# Fitting a minibinder to the high affinity nerve growth factor receptor

How do you cover an oily patch of protein that has charged groups scattered around it? Greasy side chains benefit from leaving water, provided their shapes fit, while polar groups need new partners for the water they give up. That is the problem posed by our site on the high affinity nerve growth factor receptor from Araneoidea, and we approach it with a helical minibinder of 65 residues.

Here is the target: MLPIRWMAPESITYGKFSLESDVWAYGVVLWEIFTLGKQPYYGHSNDEVVKLILQGILLSPPENSPPFICALMAGCWKTEVKDRFTFPEVYDMISPHIPDSRLVATPSQEDSDLRMDNENYLLPTGVTVLT

And here is the starting binder: SNFTKAAFLLLKALEKGSDKAKEELKEELKIIFPDNPSVAKRLSKLIDKFVDYFKKKKKKKKKKQ

Predicted starting complex, target first:
Amino acid sequence: MLPIRWMAPESITYGKFSLESDVWAYGVVLWEIFTLGKQPYYGHSNDEVVKLILQGILLSPPENSPPFICALMAGCWKTEVKDRFTFPEVYDMISPHIPDSRLVATPSQEDSDLRMDNENYLLPTGVTVLT
Amino acid sequence: SNFTKAAFLLLKALEKGSDKAKEELKEELKIIFPDNPSVAKRLSKLIDKFVDYFKKKKKKKKKKQ
């Protein structure tokens, strides 16, 4: 079982673990890489994090993230499974930006029109836990 | 960028269960965080955990079929 901070809303609410909840977890790990190892929802208890996830309050992409990364995270964290990116869609978002084109399927031309709505993002409070 | 490569390697490691992509990602994290080896180590452990979880989940699903 994944730790709560990496769980999709349907995993918290219904105990559903699926390819779609895997995409959510992918987005959270990606966020940790782009924040240089910050803890998701730092400063919040597990009970508070449950409320944030169920309310649709999202982690914020790090400052200066490329727009396609911001769109990728937003797509991974759709509350409704039907709206969430699939792994093939995640691949399509990343593939135009990879220097080695031999790893890329035929790219979609839709990426330039993606915009992330950031009305409900939590800002990371940004303290890396020293260990 | 190195972060974009990391995003791709993470995808291959988690979706495909690629041990090669997982190990490449760990090396990429060392390049991304050259002055912060504790960060690279912590993320590498997290990635091992999630790759193992995804592999076990696929294995259980296949066994129940």

Nothing is measured in a lab; every structure and every outcome is computed. All swaps are made in the binder, and each round is compared with the parent sequence, meaning the best design so far.

## Round 1: valine in place of Leu10

We put valine in place of Leu10, and the binder's predicted grip loosens. From the first helix, leucine reaches the target's Tyr26, Val29 and Leu30, whereas valine keeps only Tyr26. Although binder Phe8 picks up target Ile94, other contacts fall away. Valine is probably too short to fill this space, so we keep leucine.

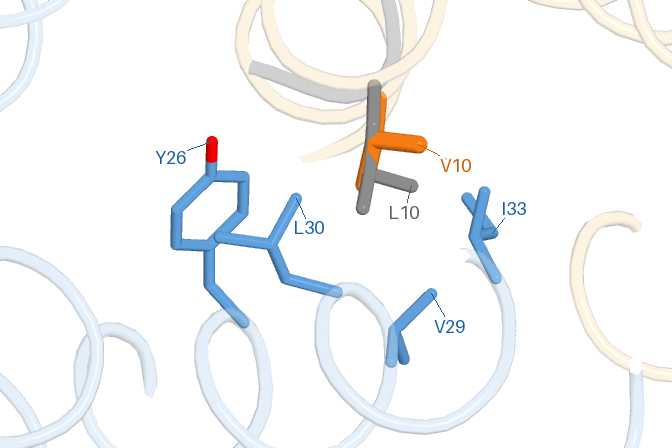
Valine in place of Leu10 near target Tyr26, Val29 and Leu30, with the old side chain gray, the new one orange and target residues blue. Here and below, any dashes link polar atoms that lie close in one sampled model; the text counts only contacts that most of the models share.

## Round 2: tyrosine in place of Phe33

With tyrosine in place of Phe33, modelled binding remains comparable. This loop residue originally rests against the target's Ile33 and Leu36. Tyrosine keeps Leu36 and hydrogen bonds to the backbone of Ile33, while binder Phe3 loses Leu36. The gains and losses seem to cancel, and the parent sequence stands.

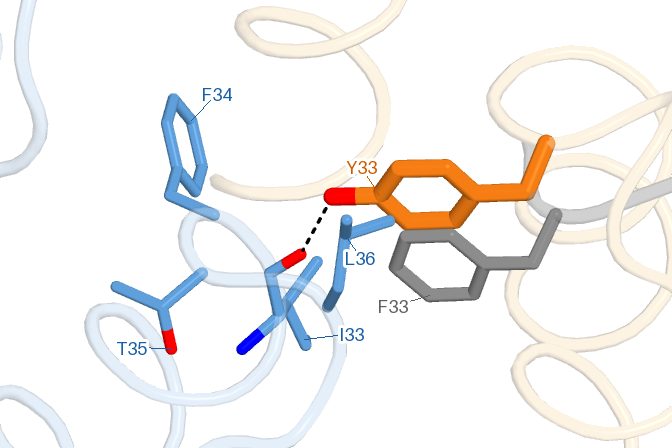
Tyrosine in place of Phe33, with target Ile33, Phe34 and Leu36.

## Round 3: valine in place of Glu15

The next swap is valine in place of Glu15, and the computed outcome is essentially no change. Both side chains lie against the target's Phe87, which binder Phe54 now touches too. The negative charge appears dispensable, but removing it is not enough to displace the parent sequence.

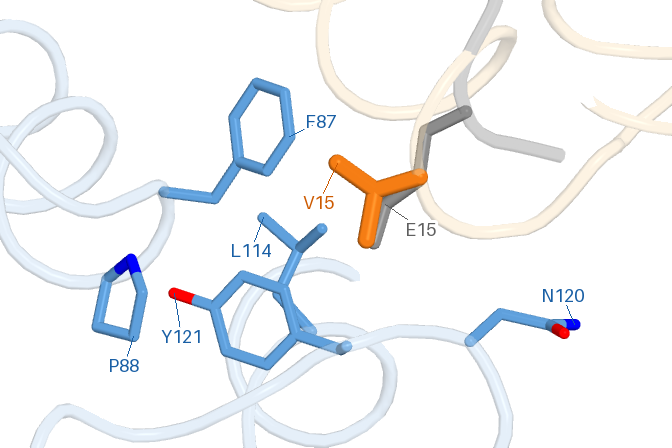
Valine in place of Glu15, with target Phe87 and Pro88.

## Round 4: isoleucine in place of Phe3, arginine in place of Leu43

Isoleucine in place of Phe3, together with arginine in place of Leu43, is predicted to be a major setback. The phenylalanine spans target Ile33, Phe34 and Leu36; isoleucine holds only Phe34. On the third helix, leucine sits against target Glu32 and Ile33, while arginine merely grazes that region. Binder Arg42 also loses its hydrogen bond to the backbone of target Gly37. Either swap could be responsible, and we take neither forward.

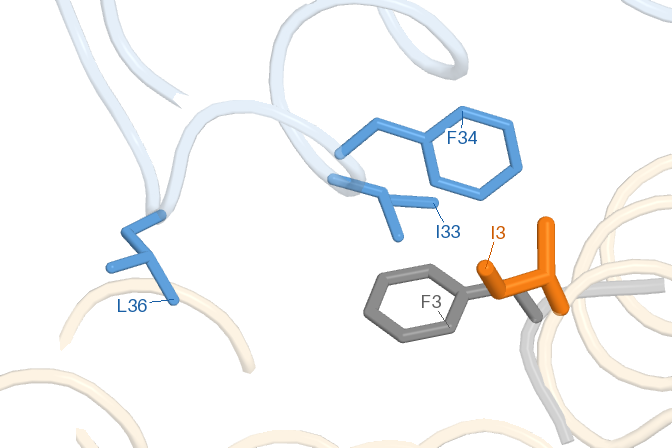
Isoleucine in place of Phe3, with target Ile33, Phe34 and Leu36.

## Round 5: lysine in place of Leu10 and of Glu15

With lysine in place of both Leu10 and Glu15, the binder shows a large loss in predicted affinity. The complex is too uncertain for us to read new contacts. Burying a charge where leucine meets target Tyr26, Val29 and Leu30 is a plausible cause, though the lysine near target Phe87 may contribute. We discard both.

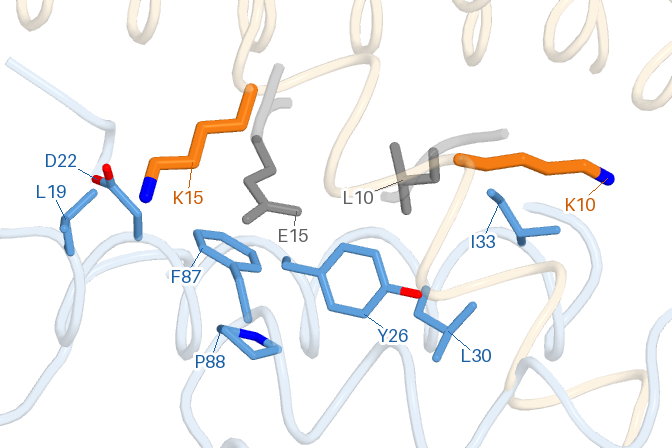
Lysine in place of Leu10 and Glu15, laid onto the parent's pose, with target Tyr26, Leu30 and Phe87.

## Round 6: methionine in place of Ala6, tryptophan in place of Leu10

Here we examine methionine in place of Ala6 with tryptophan in place of Leu10, and computed binding is about the same. Methionine settles against target Ile33, which alanine only brushes. Tryptophan gives up target Leu30, but keeps Tyr26 and Val29 and hydrogen bonds to the Tyr26 backbone. These additions may compensate for the loss, but we stay with the parent sequence.

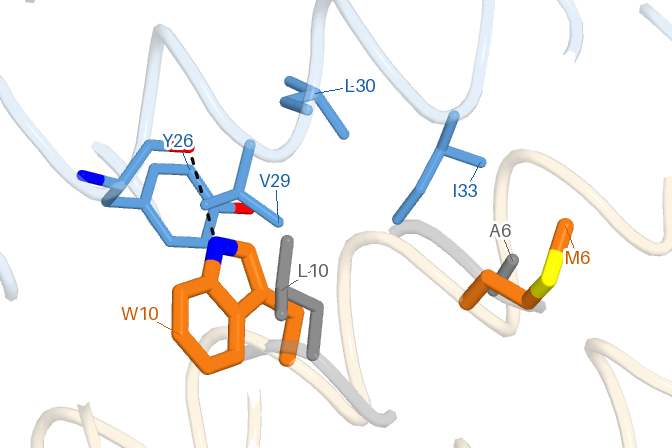
Tryptophan in place of Leu10 and methionine in place of Ala6, with target Tyr26, Val29, Leu30 and Ile33.

## Round 7: glutamate in place of Ala7, leucine in place of Phe33

We put glutamate in place of Ala7 and leucine in place of Phe33, and the modelled grip loosens sharply. No reliable placement of the binder emerges. In the parent sequence, Ala7 lies close enough for its backbone to hydrogen bond with target Tyr26, so a larger, charged residue may not fit. Losing the ring beside target Ile33 and Leu36 could also matter. Both swaps are dropped.

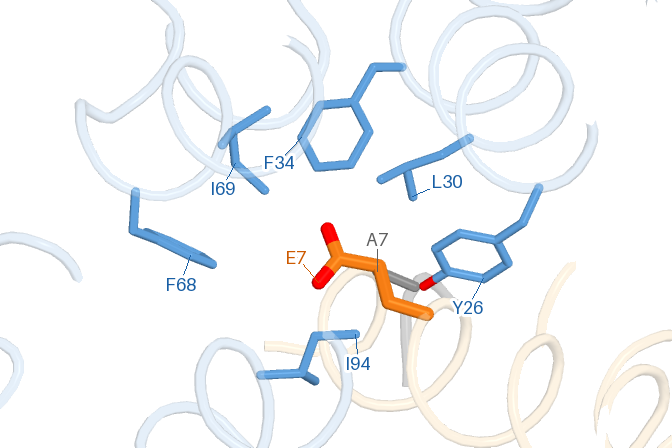
Glutamate in place of Ala7, with target Tyr26, Leu30, Phe34 and Phe68.

## Round 8: glycine in place of Phe50

With glycine in place of Phe50, predicted binding deteriorates severely. The phenylalanine extends from the third helix to the target's Leu2, Trp6 and Val29, and glycine makes no lasting contact. We can infer a double cost: a hydrophobic space is left empty, and glycine tends to destabilize helices. Phenylalanine stays.

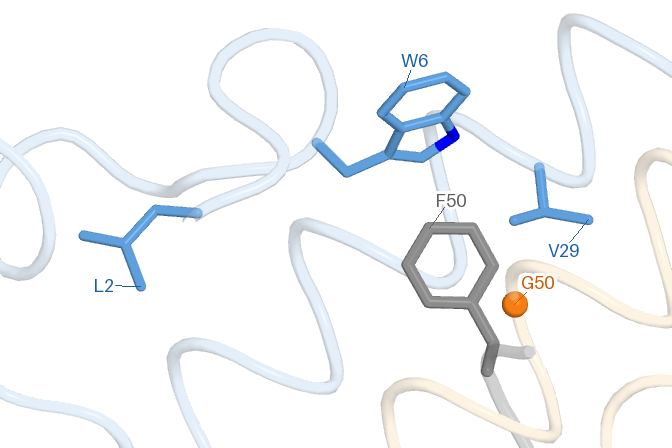
Glycine in place of Phe50, with target Leu2, Trp6 and Val29.

## Round 9: phenylalanine in place of Leu43, asparagine in place of Phe50

Now we try phenylalanine in place of Leu43 with asparagine in place of Phe50, and the computed outcome is a steep decline. Residue 43 keeps target Glu32 but trades Ile33 for Gly37. Asparagine scarcely reaches target Leu2 and Val29, and misses Trp6. The binder shifts, and its Lys57 loses a hydrogen bond to the backbone of target Ser18. Losing the ring at 50 could explain this, as with glycine, but the other swap is not cleared. We keep neither.

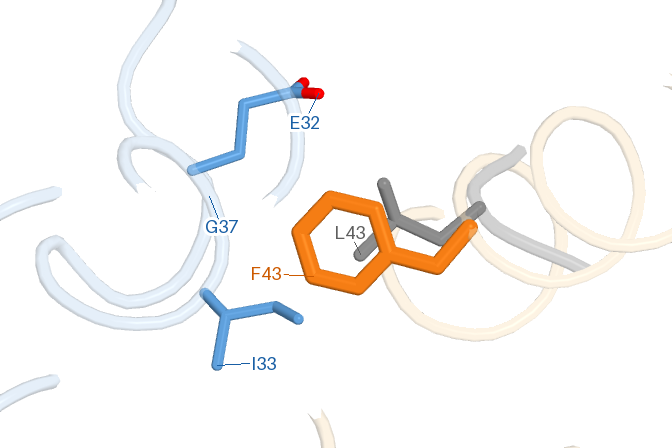
Phenylalanine in place of Leu43, with the old binder laid onto the new pose, beside target Glu32, Ile33 and Gly37.

## Round 10: tyrosine in place of Glu15

Tyrosine in place of Glu15 is predicted to be an improvement. Glutamate touches the target's Phe87; tyrosine covers both Phe87 and Pro88. Aromatic rings pack well against proline, and since valine made little difference here, the benefit probably comes from the ring's broader reach. This design becomes the parent sequence.

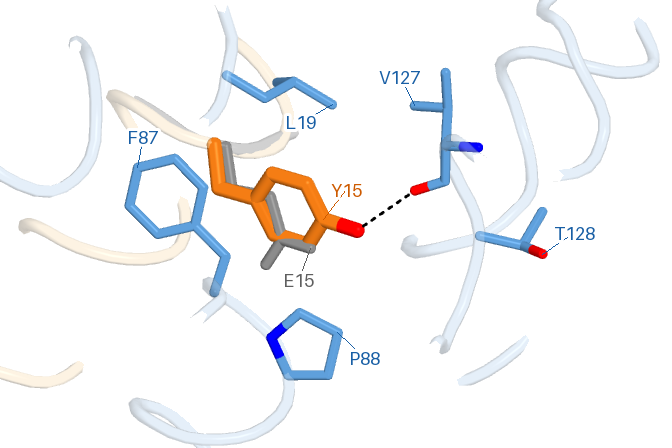
Tyrosine in place of Glu15, with the old binder laid onto the new pose, beside target Leu19, Phe87 and Pro88.

## Round 11: arginine in place of Ala7

With arginine in place of Ala7, the binder shows a large loss in expected affinity. Where alanine allows a backbone hydrogen bond to target Tyr26, we now have no trustworthy arrangement to inspect. This time the swap stands alone. Along with the glutamate result, it suggests little room for a bulky side chain of either charge, so alanine remains.

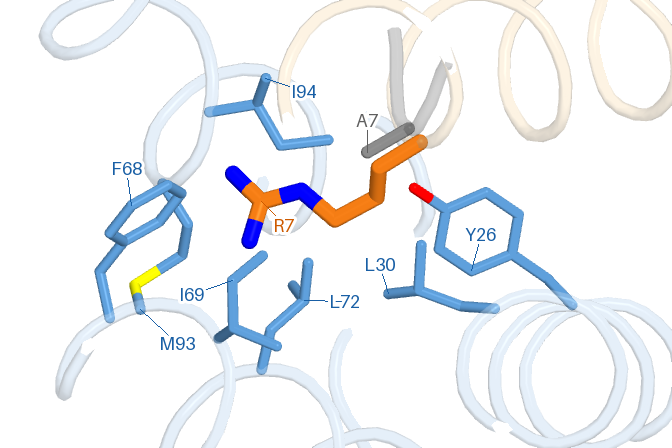
Arginine in place of Ala7, laid onto the parent's pose, with target Tyr26, Leu30, Phe68 and Ile94.

## Round 12: glutamine in place of Phe3, tyrosine in place of Phe8

Here we examine glutamine in place of Phe3 with tyrosine in place of Phe8, and modelled binding is largely unaffected. Glutamine loses target Leu36, keeps Phe34, and replaces packing against Ile33 with a hydrogen bond to its backbone. Tyrosine retains target Tyr91 and Ile98, loses Ile94 and Leu103, and hydrogen bonds to Asp111. Polar contacts may be making up for lost packing. The parent sequence is unchanged.

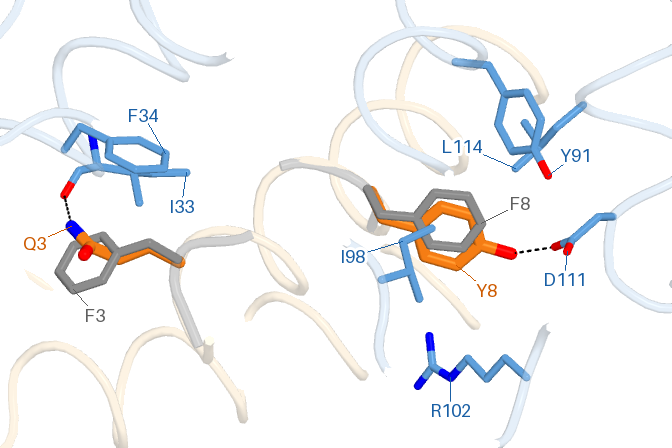
Tyrosine in place of Phe8 and glutamine in place of Phe3, with target Ile33, Phe34, Tyr91, Ile98 and Asp111.

## Round 13: phenylalanine in place of Leu46, arginine in place of Lys62

We put phenylalanine in place of Leu46 and arginine in place of Lys62, and the predicted grip loosens. The new ring keeps leucine's contact with target Trp6 and adds Pro3. However, binder Phe50 loses Pro3, and binder Arg42 loses a salt bridge to target Glu32. Neither residue at 62 holds steadily to the target, so crowding at 46 is the likelier, though unproven, explanation. We set both aside.

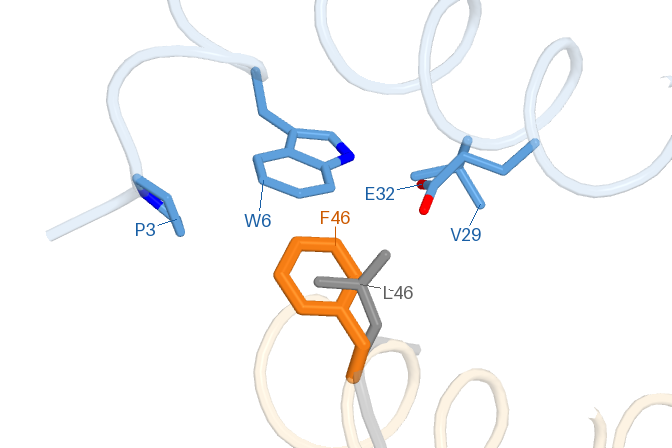
Phenylalanine in place of Leu46, with target Pro3, Trp6 and Glu32.

## Round 14: phenylalanine in place of Leu10, methionine in place of Leu29

With phenylalanine in place of Leu10 and methionine in place of Leu29, computed binding deteriorates. The ring keeps target Tyr26 and Val29 but misses Leu30, without the hydrogen bond that tryptophan offered. Methionine, on the second helix, touches target Ile33 as leucine does, although binder Phe33 loses that contact. We cannot separate the two effects, and both leucines stay.

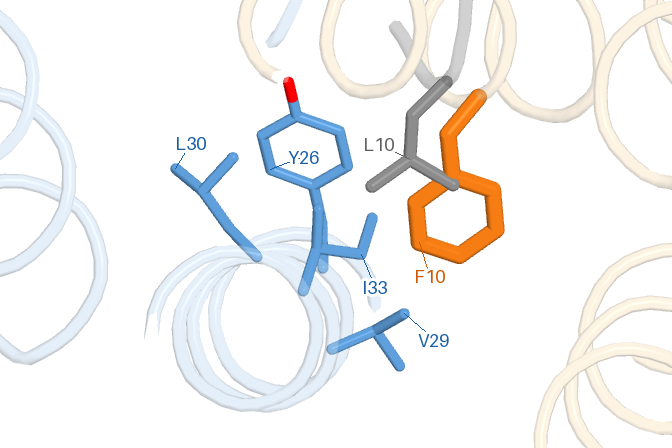
Phenylalanine in place of Leu10, with target Tyr26, Val29, Leu30 and Ile33.

## Round 15: phenylalanine in place of Leu10, methionine in place of Leu46

We next pair phenylalanine in place of Leu10 with methionine in place of Leu46, and the predicted outcome is a decline. Methionine preserves the contact with target Trp6, while the ring again misses target Leu30. As in the previous round, binder Phe50 loses target Pro3. Suspicion falls on the shared swap, though it is never tested alone. The parent sequence stands.

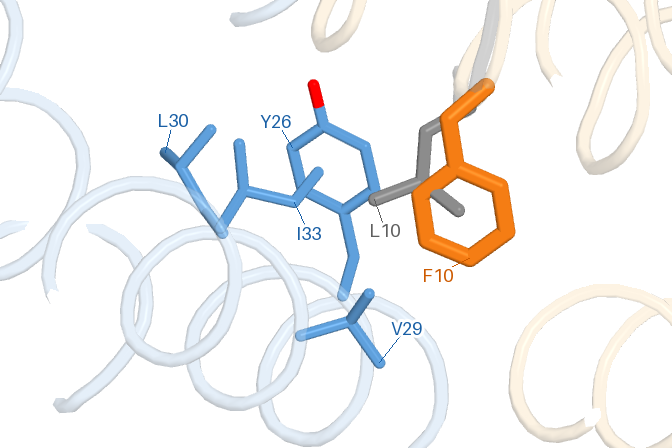
Phenylalanine in place of Leu10, with target Tyr26, Val29 and Leu30.

## Round 16: arginine in place of Tyr53

Arginine in place of Tyr53 is likely a wash in modelled binding. Tyrosine lies against the target's Met1 and Leu2, and arginine keeps only Met1. Perhaps this end of the target chain is exposed enough to tolerate a charge. With no clear gain, we retain tyrosine.

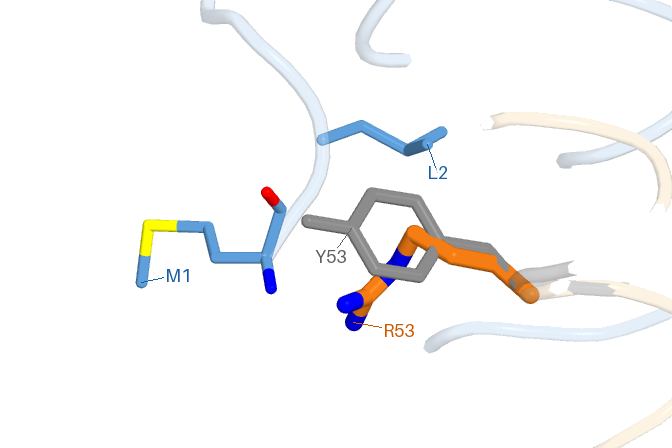
Arginine in place of Tyr53, with target Met1 and Leu2.

## Round 17: tyrosine in place of Phe8, arginine in place of Lys57

With tyrosine in place of Phe8 and arginine in place of Lys57, the binder shows a gain in predicted affinity. Tyrosine holds target Tyr91 and Ile98 while releasing Ile94 and Leu103. Arginine does what lysine does: it lies against target Phe17 and Ser18, hydrogen bonds to the Ser18 backbone and forms a salt bridge with Asp22. Binder Ile47 newly meets target Val29. These contacts do not clearly explain the gain, and neither swap can take the credit alone. We carry both forward.

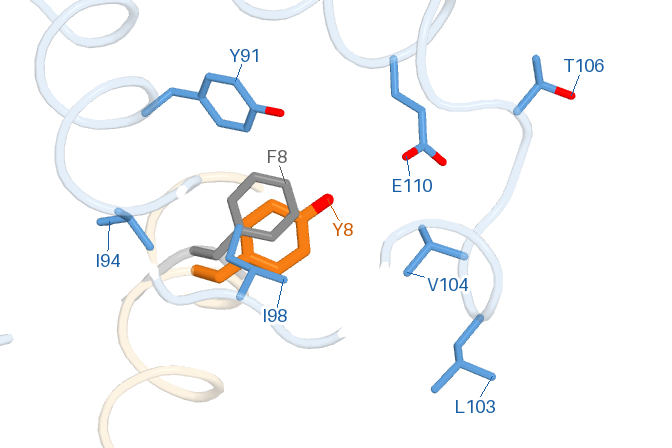
Tyrosine in place of Phe8, with target Tyr91, Ile94, Ile98 and Leu103.

## What this target asks of a binder

Our best design carries Tyr8, Tyr15 and Arg57. It is predicted to bind far better than the starting binder, with a confidently modelled interface.

Here is its sequence: SNFTKAAYLLLKALYKGSDKAKEELKEELKIIFPDNPSVAKRLSKLIDKFVDYFKKRKKKKKKKQ

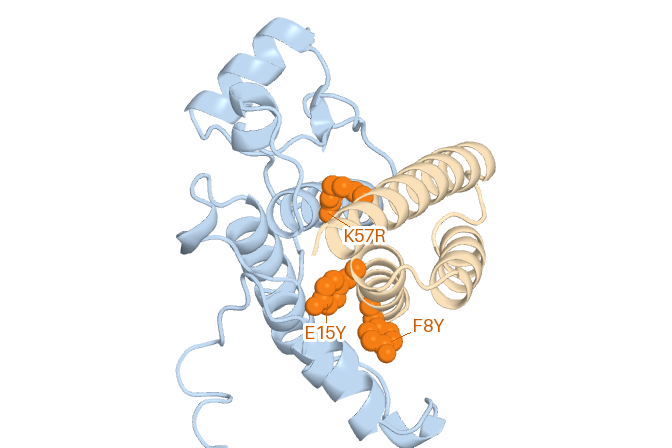
The final complex, with the target pale blue, the binder pale orange and the side chains that differ from the start as orange spheres.

On the binder's first helix, the predictions favor a small residue at 7, close to target Tyr26, and leucine at 10, reaching Tyr26, Val29 and Leu30. They favor tyrosine at 15, over target Phe87 and Pro88, and accept either aromatic tried at 8, against Tyr91 and Ile98. Binder Leu11 and Lys16 also sit in the final interface, the latter pairing with target Asp117, but neither is tested.

On the third helix, the predictions favor phenylalanine at 50, against target Leu2, Pro3, Trp6 and Val29. Leucines at 43 and 46 are worth keeping, although that evidence comes from paired swaps. Position 57 holds a positive charge beside target Asp22 in both forms tried, with arginine in the best design. Positions 3, 33 and 53 each tolerate a more polar residue in at least one variant.

Finally, the predictions argue against bulky, charged side chains at 7, against shrinking 10 or 50 and, less directly, against lysine or phenylalanine at 10. They favor a close hydrophobic fit at the center, with charges placed around it where they can find partners.